Mutations in a helical minibinder against a Bacteroidales HNH endonuclease

The target is an HNH endonuclease from Bacteroidales, and the chain used here may be a single domain of the protein.

Target sequence: MAYFIKNLQEGSRPAPIGYSSWIDYWERKTGRNAPKCHKTGCYEFATDGAHVQLEYGWDEWYIVPLCHKCNMQRGQSFVVEGPLVPVNPNNSIRW

The binder is an 85-residue minibinder with this starting sequence: DLYTKMSLDELKEMLEEVKNGTPGIAMASMVTLLENMGSEEAKKLLEEALKMHEKMKNDPKLRKKFKKFVIEFIEAVIKDKEKNQ

Backbone model:
Amino acid sequence: MAYFIKNLQEGSRPAPIGYSSWIDYWERKTGRNAPKCHKTGCYEFATDGAHVQLEYGWDEWYIVPLCHKCNMQRGQSFVVEGPLVPVNPNNSIRW
Amino acid sequence: DLYTKMSLDELKEMLEEVKNGTPGIAMASMVTLLENMGSEEAKKLLEEALKMHEKMKNDPKLRKKFKKFVIEFIEAVIKDKEKNQ
Repeated sequence: MAYFIKNLQEGSRPAPIGYSSWIDYWERKTGRNAPKCHKTGCYEFATDGAHVQLEYGWDEWYIVPLCHKCNMQRGQSFVVEGPLVPVNPNNSIRW
Repeated sequence: DLYTKMSLDELKEMLEEVKNGTPGIAMASMVTLLENMGSEEAKKLLEEALKMHEKMKNDPKLRKKFKKFVIEFIEAVIKDKEKNQ
């Protein structure tokens, strides 16, 4: 499914203990292989596990695979293909 | 009127993502679905959902009710589309 996201992440945090990268985190949580960039219309390989928020969501953060060029489009909103993997929220909104 | 440009396959995928997702996924999905419906009733419902967005920020009970509403709404849209095939 496609999602309208905002790319506001300024820096990256290390992946959680037990994961080699944020892409590894995304792959293991989704059960999918290392994907192409998820930005609609992009044909590059994904190199970054980007931290994004939903345009019409709340304060939750999600991981989505992006190429480096798309991940560097900070302060922009664009459409990506899911799935989006929630970052483990210490104080995020929960069900 | 429950007409949408979204395909039946797209709607079924959306339903699964919402059922298994966060409240934020439900909100994003509702906006997407309503933007693809085009009726005046859908425009009004979108405006109401956006007004409720801030109220839901610190109200987990309201977010849970909203997710249930979104699931039922998507299911109704799917049933309408199947009926017209």

The site on the target is rich in aromatic and other nonpolar side chains. Strands contribute Tyr3, Phe4, Leu54 and Tyr62, while loops contribute Met1, Arg32, Tyr56, Gly57, Trp58, Glu60, Leu84, Pro86 and the C-terminal Ile93, Arg94 and Trp95. Each trial makes one mutation in the parent sequence, meaning the best design up to that point, and is judged against it. All structures and effects on binding are computed rather than measured.

Once K67Y is in the sequence, predicted affinity is lower. Lys67, in the binder's fourth helix, lies against target Trp95, and tyrosine does the same. Elsewhere the binder's second helix picks up contacts with target Tyr3, Leu84 and Arg94, while binder Met27 leaves target Tyr56. These mixed changes do not clearly explain the result, and lysine stays.

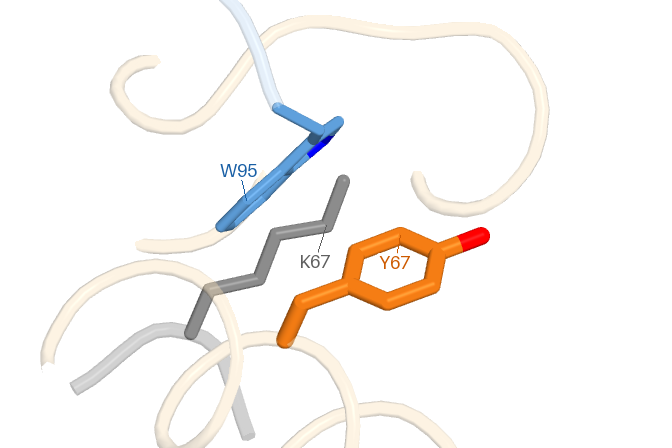
K67Y beside target Trp95, with the old side chain in gray, the new one in orange and the target's residues in blue. In every panel, a dashed line is a polar contact in that particular model; the text follows the consensus of the predictions, so the two can differ.

I25S is predicted to strongly disfavor complex formation. Ile25, in the binder's second helix, rests against the rings of target Tyr3 and Tyr62. With serine there, the binder cannot be placed on the target with any certainty. A small polar side chain is presumably a poor substitute for a branched hydrocarbon on this aromatic surface, and the mutation is dropped.

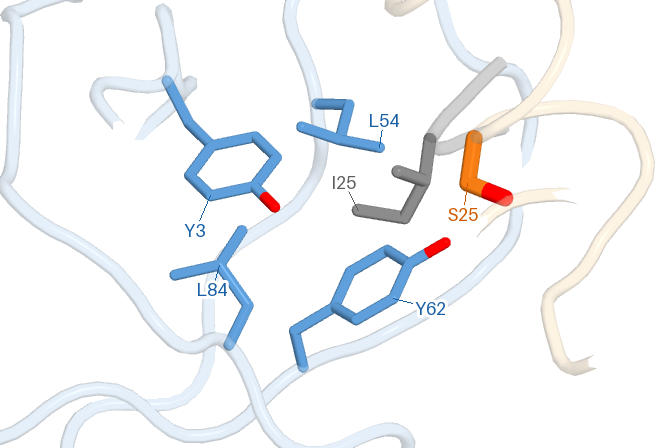
I25S with target Tyr3, Leu54, Tyr62 and Leu84.

When E17D is modeled, the complex with the target is stabilized. Glu17, in the binder's first helix, touches target Met1 and hydrogen-bonds to target Tyr3. Aspartate keeps the hydrogen bond and gives up Met1. Binder Ile25 now reaches target Leu54 and binder Arg63 forms a salt bridge with target Glu60, although binder Met27 and Lys57 lose touch with target Tyr56 and Trp58, respectively. The shorter acid may hold Tyr3 while letting the helices settle more favorably. E17D enters the parent sequence.

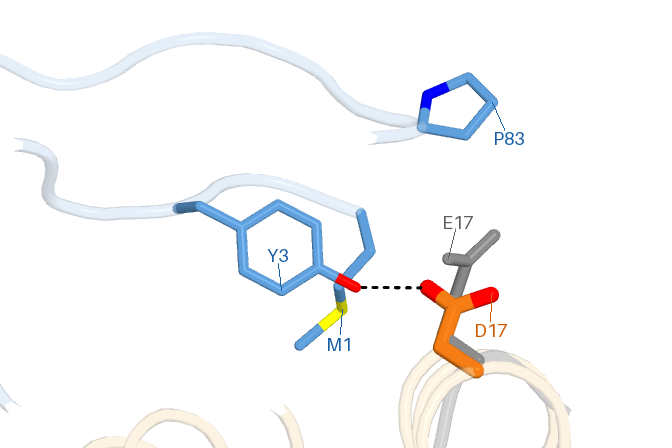
E17D with target Met1, Tyr3 and Pro83.

With E13F in place, affinity is expected to be much lower. Glu13, in the binder's first helix, lies along target Met1 and hydrogen-bonds to its backbone. Phenylalanine does neither and sits against target Arg32 instead. The binder gains contacts around target Ile93 and Trp95, but its Ile25 leaves target Leu54 and its Met27 leaves target Trp58. Losing Met1 and disturbing the second helix may together account for the cost. Glu13 is retained.

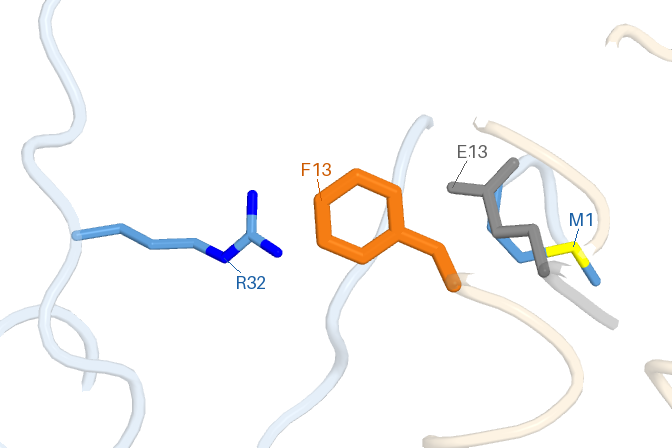
E13F with target Met1 and Arg32.

P23F likely disfavors complex formation, according to the prediction. Pro23, at the start of the binder's second helix, only grazes target Trp58 in the parent sequence. Phenylalanine meets target Trp58, Ile93 and Trp95 and adds a hydrogen bond between its backbone and that of Ile93. However, the binder shifts, separating its Ile25 from target Leu54 and breaking the bond from its His53 to the target Gly57 backbone. The local gain seems to come at the expense of the wider fit, so proline stays.

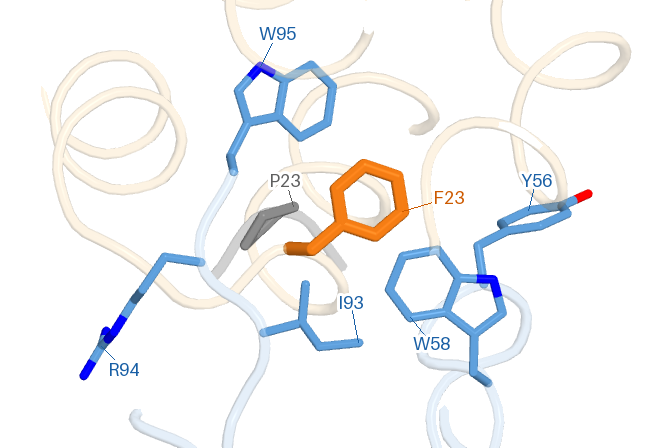
P23F with target Tyr56, Trp58, Ile93, Arg94 and Trp95.

When H53D is modeled, the complex is greatly destabilized. His53, in the binder's third helix, hydrogen-bonds to the backbone of target Tyr56 and Gly57, leans on target Trp58 and bonds to that residue through its own backbone. The aspartate variant has no reliably predicted position on the target. A carboxylate cannot donate hydrogen bonds to backbone carbonyls and offers little surface to a tryptophan, which may be why it suits this loop poorly. It is not kept.

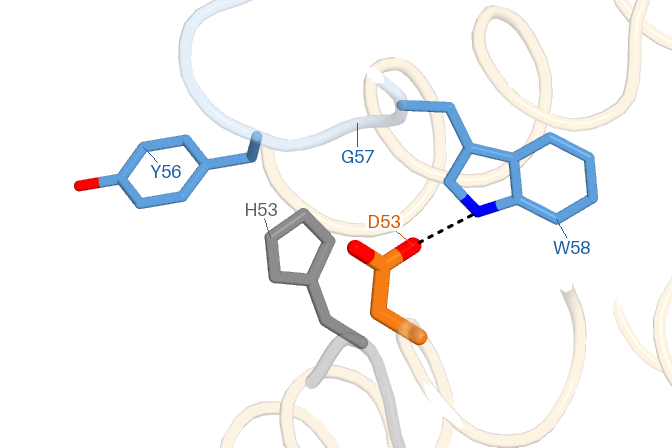
H53D with target Tyr56, Gly57 and Trp58.

Once A28S is in the sequence, computed affinity is higher. Ala28, in the binder's second helix, sits against target Leu54, and serine preserves that contact. No new hydrogen bond appears, and the only other change is that binder Thr22 leaves target Pro86, so the contacts do not explain the gain. A28S joins E17D in the parent sequence.

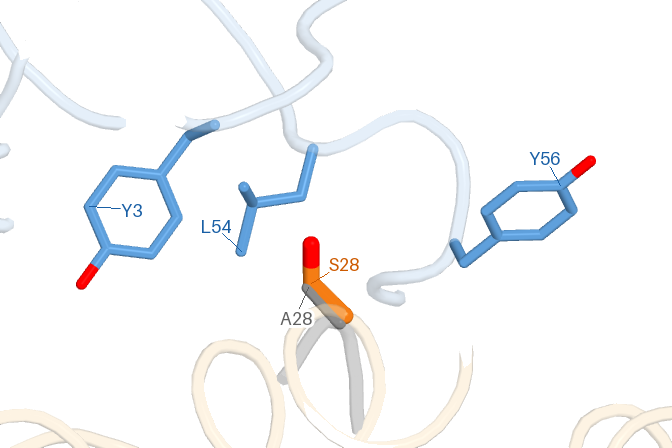
A28S with target Tyr3, Leu54 and Tyr56.

M56A is expected to weigh heavily against complex formation. Met56, in the binder's third helix, lies against target Trp58, which alanine can scarcely reach. New backbone hydrogen bonds form to target Arg94 and Trp95, but binder Met27 also leaves Trp58, binder Ser28 leaves target Leu54, and binder Glu13 loses its bond to target Met1. The long, flexible methionine probably helps cradle the indole ring and keep the binder in register. It stays.

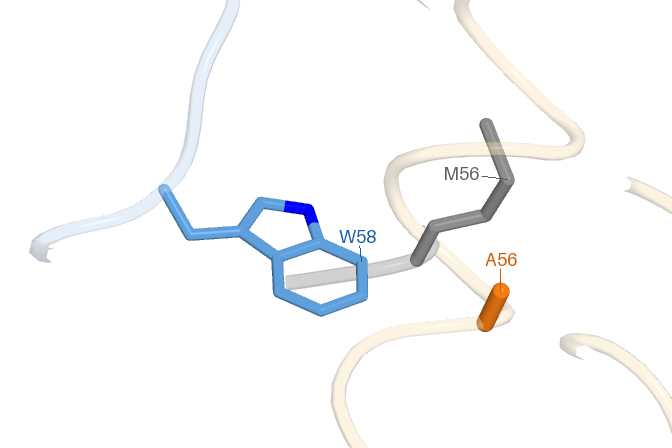
M56A with target Trp58.

When H53R is modeled, the stability of the complex is about the same. Like binder His53, arginine hydrogen-bonds to the backbone of target Tyr56 and Gly57 and contacts target Trp58. It adds packing against Tyr56 but lacks the side-chain hydrogen bond that histidine makes to Trp58 in this parent sequence. Binder Pro23 gains contacts, while binder Arg63 loses its salt bridges to target Asp59 and Glu60. Another large hydrogen-bond donor can apparently stand in here, but it brings no advantage and is not carried forward.

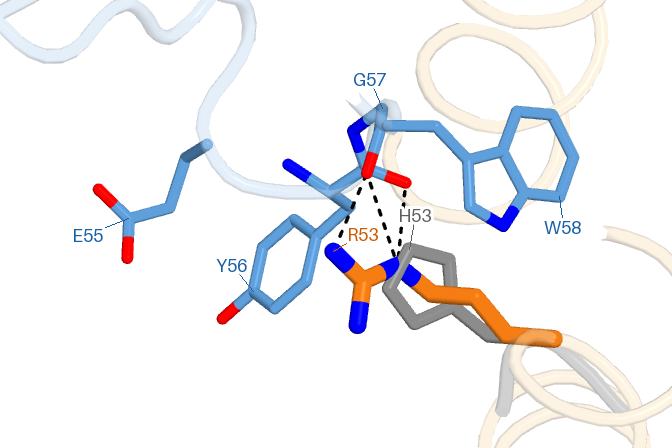
H53R with target Glu55, Tyr56, Gly57 and Trp58.

With E13Y in the sequence, predicted affinity is essentially unchanged. Tyrosine loses the hydrogen bond from binder Glu13 to the target Met1 backbone but, unlike phenylalanine, remains against Met1. Binder Gly21, Thr22 and Pro23 gain contacts with target Trp95, Pro86 and Trp58, respectively, while binder Arg63 lets go of target Trp58, Asp59 and Glu60. The two aromatic variants suggest that staying on Met1 matters more than that particular hydrogen bond. The parent sequence keeps glutamate.

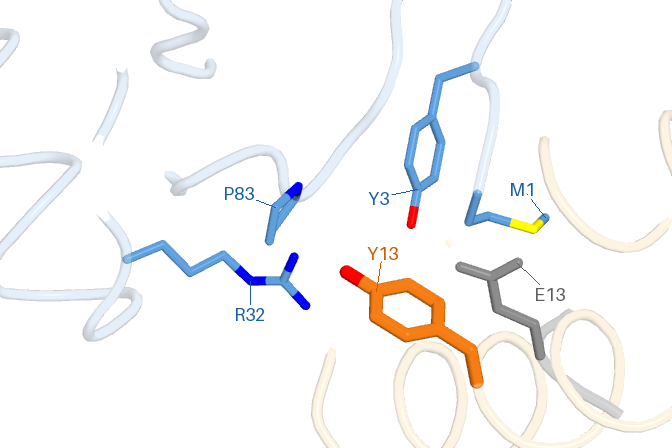
E13Y with target Met1, Tyr3, Arg32 and Pro83.

A49V is predicted to favor complex formation. Position 49 lies in the binder's third helix, and neither alanine nor valine makes a lasting contact with the target. Binder Gly21 gains a backbone hydrogen bond to target Trp95, binder Thr22 and Pro23 meet target Pro86 and Trp58, and binder Arg63 leaves target Trp58, Asp59 and Glu60. The same changes accompany the neutral E13Y, so they cannot by themselves explain the gain. Valine might instead improve packing within the binder. A49V is carried forward with E17D and A28S.

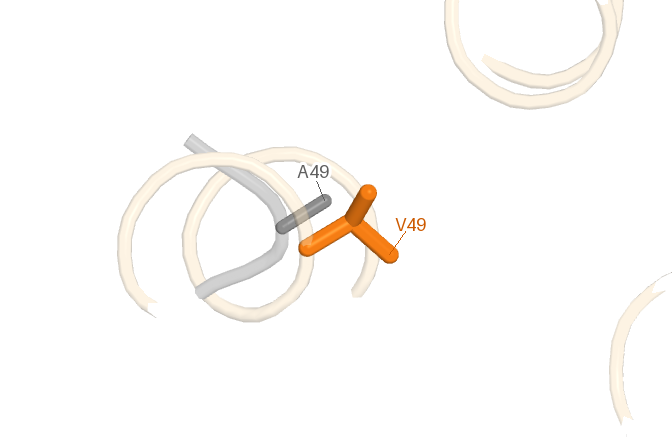
A49V in the binder, with no target residue near enough to be drawn.

When H53R is modeled in this new parent sequence, the complex is destabilized. Arginine again keeps the bonds to the target Tyr56 and Gly57 backbone and gives up the side-chain bond to target Trp58. This time binder Ile25 also loses target Leu54, and binder Met27 loses target Tyr56. The longer side chain may be harder to accommodate with Val49 present, a sign that a neutral mutation need not stay neutral in another background. Histidine remains.

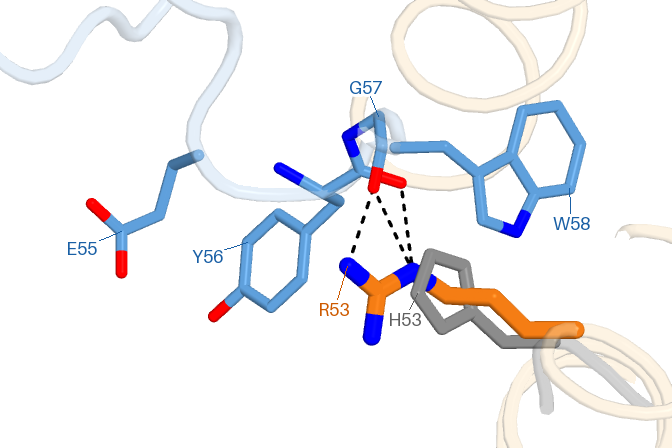
H53R in the Val49 background, with target Glu55, Tyr56, Gly57 and Trp58.

Once D17S is introduced, expected affinity is lower. Binder Asp17 hydrogen-bonds to target Tyr3, whereas serine hardly reaches it, and the other contacts are unchanged. Both glutamate and aspartate make this bond, so serine is probably too short, or too weak an acceptor, to replace them. Aspartate is kept.

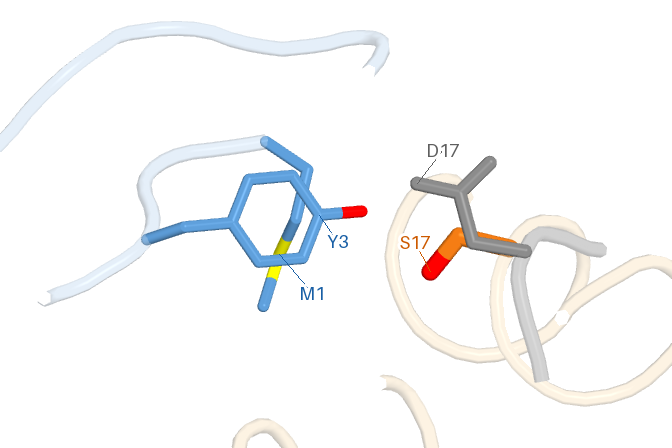
D17S with target Met1 and Tyr3.

I25V is computed to strongly disfavor complex formation. Binder Ile25 spans target Tyr3, Leu54 and Tyr62, but valine touches only Tyr3. Nothing else changes at the interface, which points to a large cost for removing a single carbon. Taken with I25S, this suggests that the position needs reach as well as nonpolar character. Isoleucine stays.

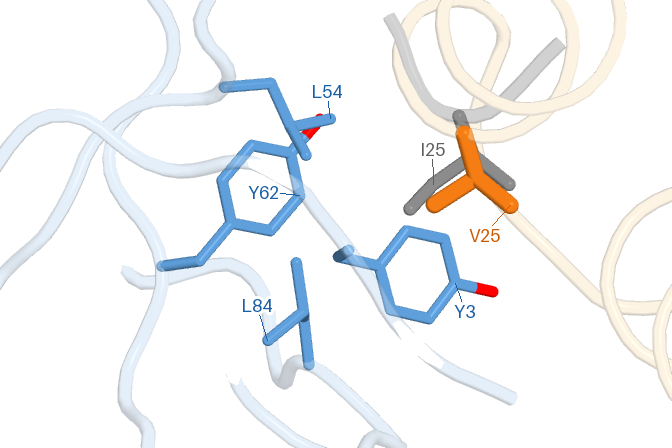
I25V with target Tyr3, Leu54, Tyr62 and Leu84.

Modeling M14V gives a much less stable complex. Met14, in the binder's first helix, contacts target Met1, and so does valine. Its neighbor Glu13, however, abandons Met1 for a salt bridge with target Arg32, while binder Thr32 meets target Met1 and binder Ile25 meets target Leu84. The move of position 13 toward Arg32 echoes E13F and may be the source of the loss, although a beta-branched residue could also strain the helix. Methionine is retained.

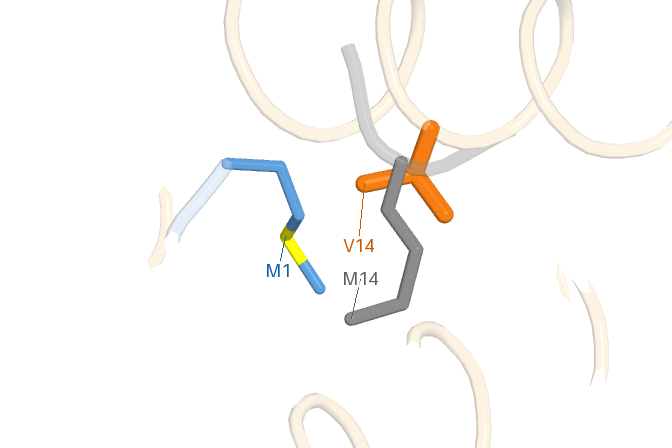
M14V with target Met1.

With H53G in the sequence, predicted affinity is far lower. Glycine keeps only the binder's backbone hydrogen bond to target Trp58, losing everything the histidine ring does with target Tyr56, Gly57 and Trp58. Binder Thr22 and Met27 also come away from target Pro86 and Tyr56. The backbone bond alone seems insufficient to hold this loop, and glycine may loosen the helix too. The mutation is dropped.

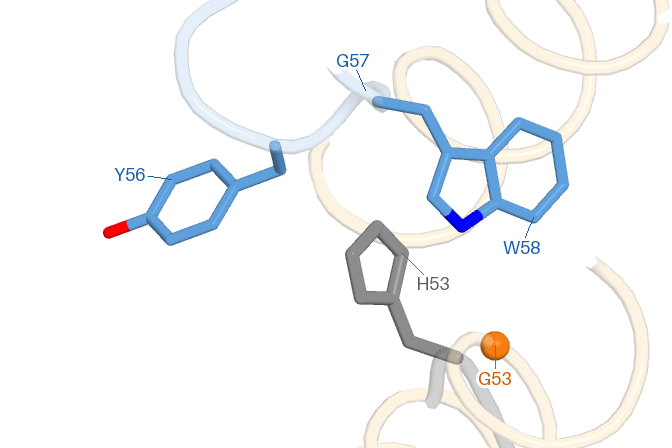
H53G with target Tyr56, Gly57 and Trp58.

E10D is expected to leave complex formation largely unaffected. Glu10, in the binder's first helix, only brushes target Met1, and aspartate does likewise. Keeping the charge at a peripheral position plausibly changes little, and the parent sequence stays as it is.

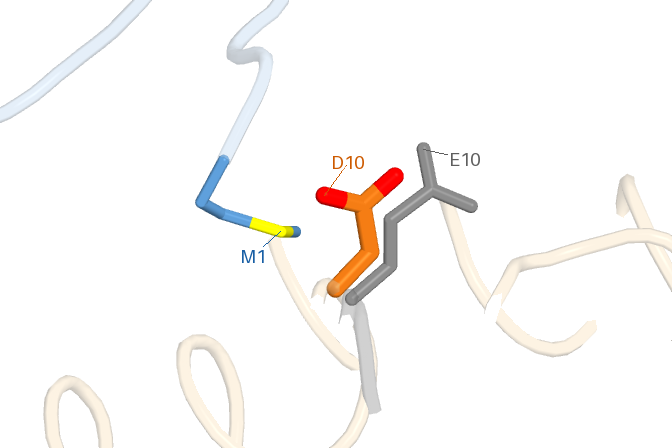
E10D with target Met1.

When S29Y is modeled, the complex is sharply destabilized. Ser29, in the binder's second helix, makes only glancing contact with target Met1 and Tyr3. Tyrosine presses against both and hydrogen-bonds to Tyr3. In exchange, binder Glu13 loses its bond to the Met1 backbone, binder Thr22 leaves target Pro86, and the backbone of binder Gly24 loses its bond to target Glu60. The bulky ring may act as a wedge that displaces more useful contacts. Serine stays.

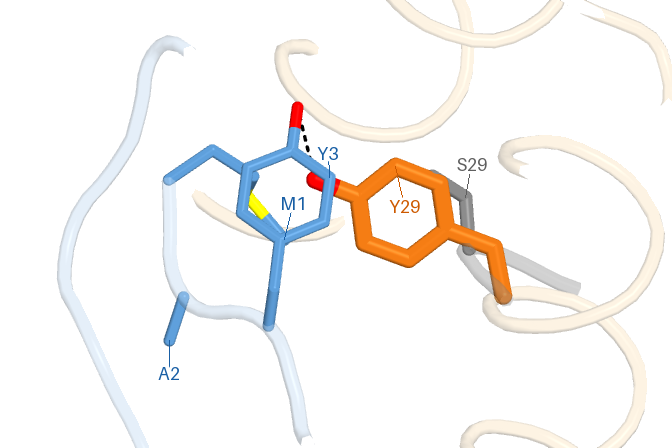
S29Y with target Met1, Ala2 and Tyr3.

The best design overall carries E17D, A28S and A49V. It is predicted to bind far better than the starting design, and its interface is modeled with confidence.

Final sequence: DLYTKMSLDELKEMLEDVKNGTPGIAMSSMVTLLENMGSEEAKKLLEEVLKMHEKMKNDPKLRKKFKKFVIEFIEAVIKDKEKNQ

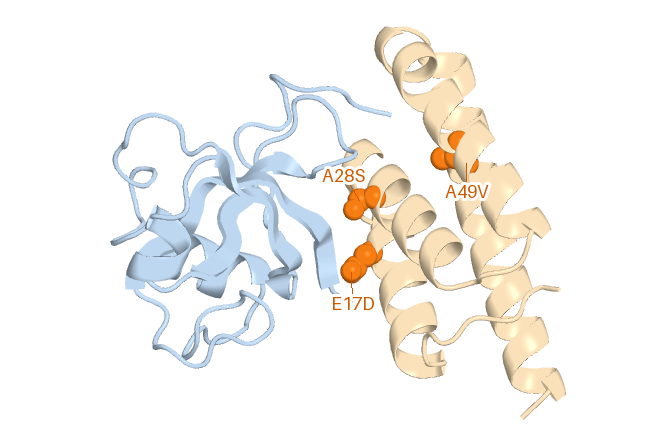
The whole final complex, with the target in pale blue, the binder in pale orange and the side chains changed by E17D, A28S and A49V as orange spheres.

The predictions favor a binder that covers the target's nonpolar strand surface while holding both the Trp58 loop and the N-terminus. On the strands, binder position 25 needs a nonpolar side chain with the reach of isoleucine to span target Tyr3, Leu54 and Tyr62, and serine is preferred to alanine at position 28, beside Leu54. At the loop, histidine is the most dependable residue tried at binder position 53, bonding to the target backbone while lying against Trp58, and position 56 favors the long side chain of methionine against the same ring. At the N-terminus, the favored arrangement has binder Met14 and Glu13 on target Met1, with tyrosine tolerated at 13, and a short acid at 17 bonded to target Tyr3. Binder Gly21, Pro23, Ala26, Arg63 and Lys67 engage the target's C-terminal Trp95, and valine is preferred to alanine at binder position 49, away from direct contact.

The predictions disfavor shortening the side chains at binder positions 14, 25, 53 and 56, replacing the acid at 17 with serine, and mutations that draw position 13 from target Met1 toward Arg32. They also argue against adding aromatic bulk simply because the site is aromatic: phenylalanine at 13 or 23 and tyrosine at 29 or 67 all lower predicted affinity, even where the new ring makes contacts of its own.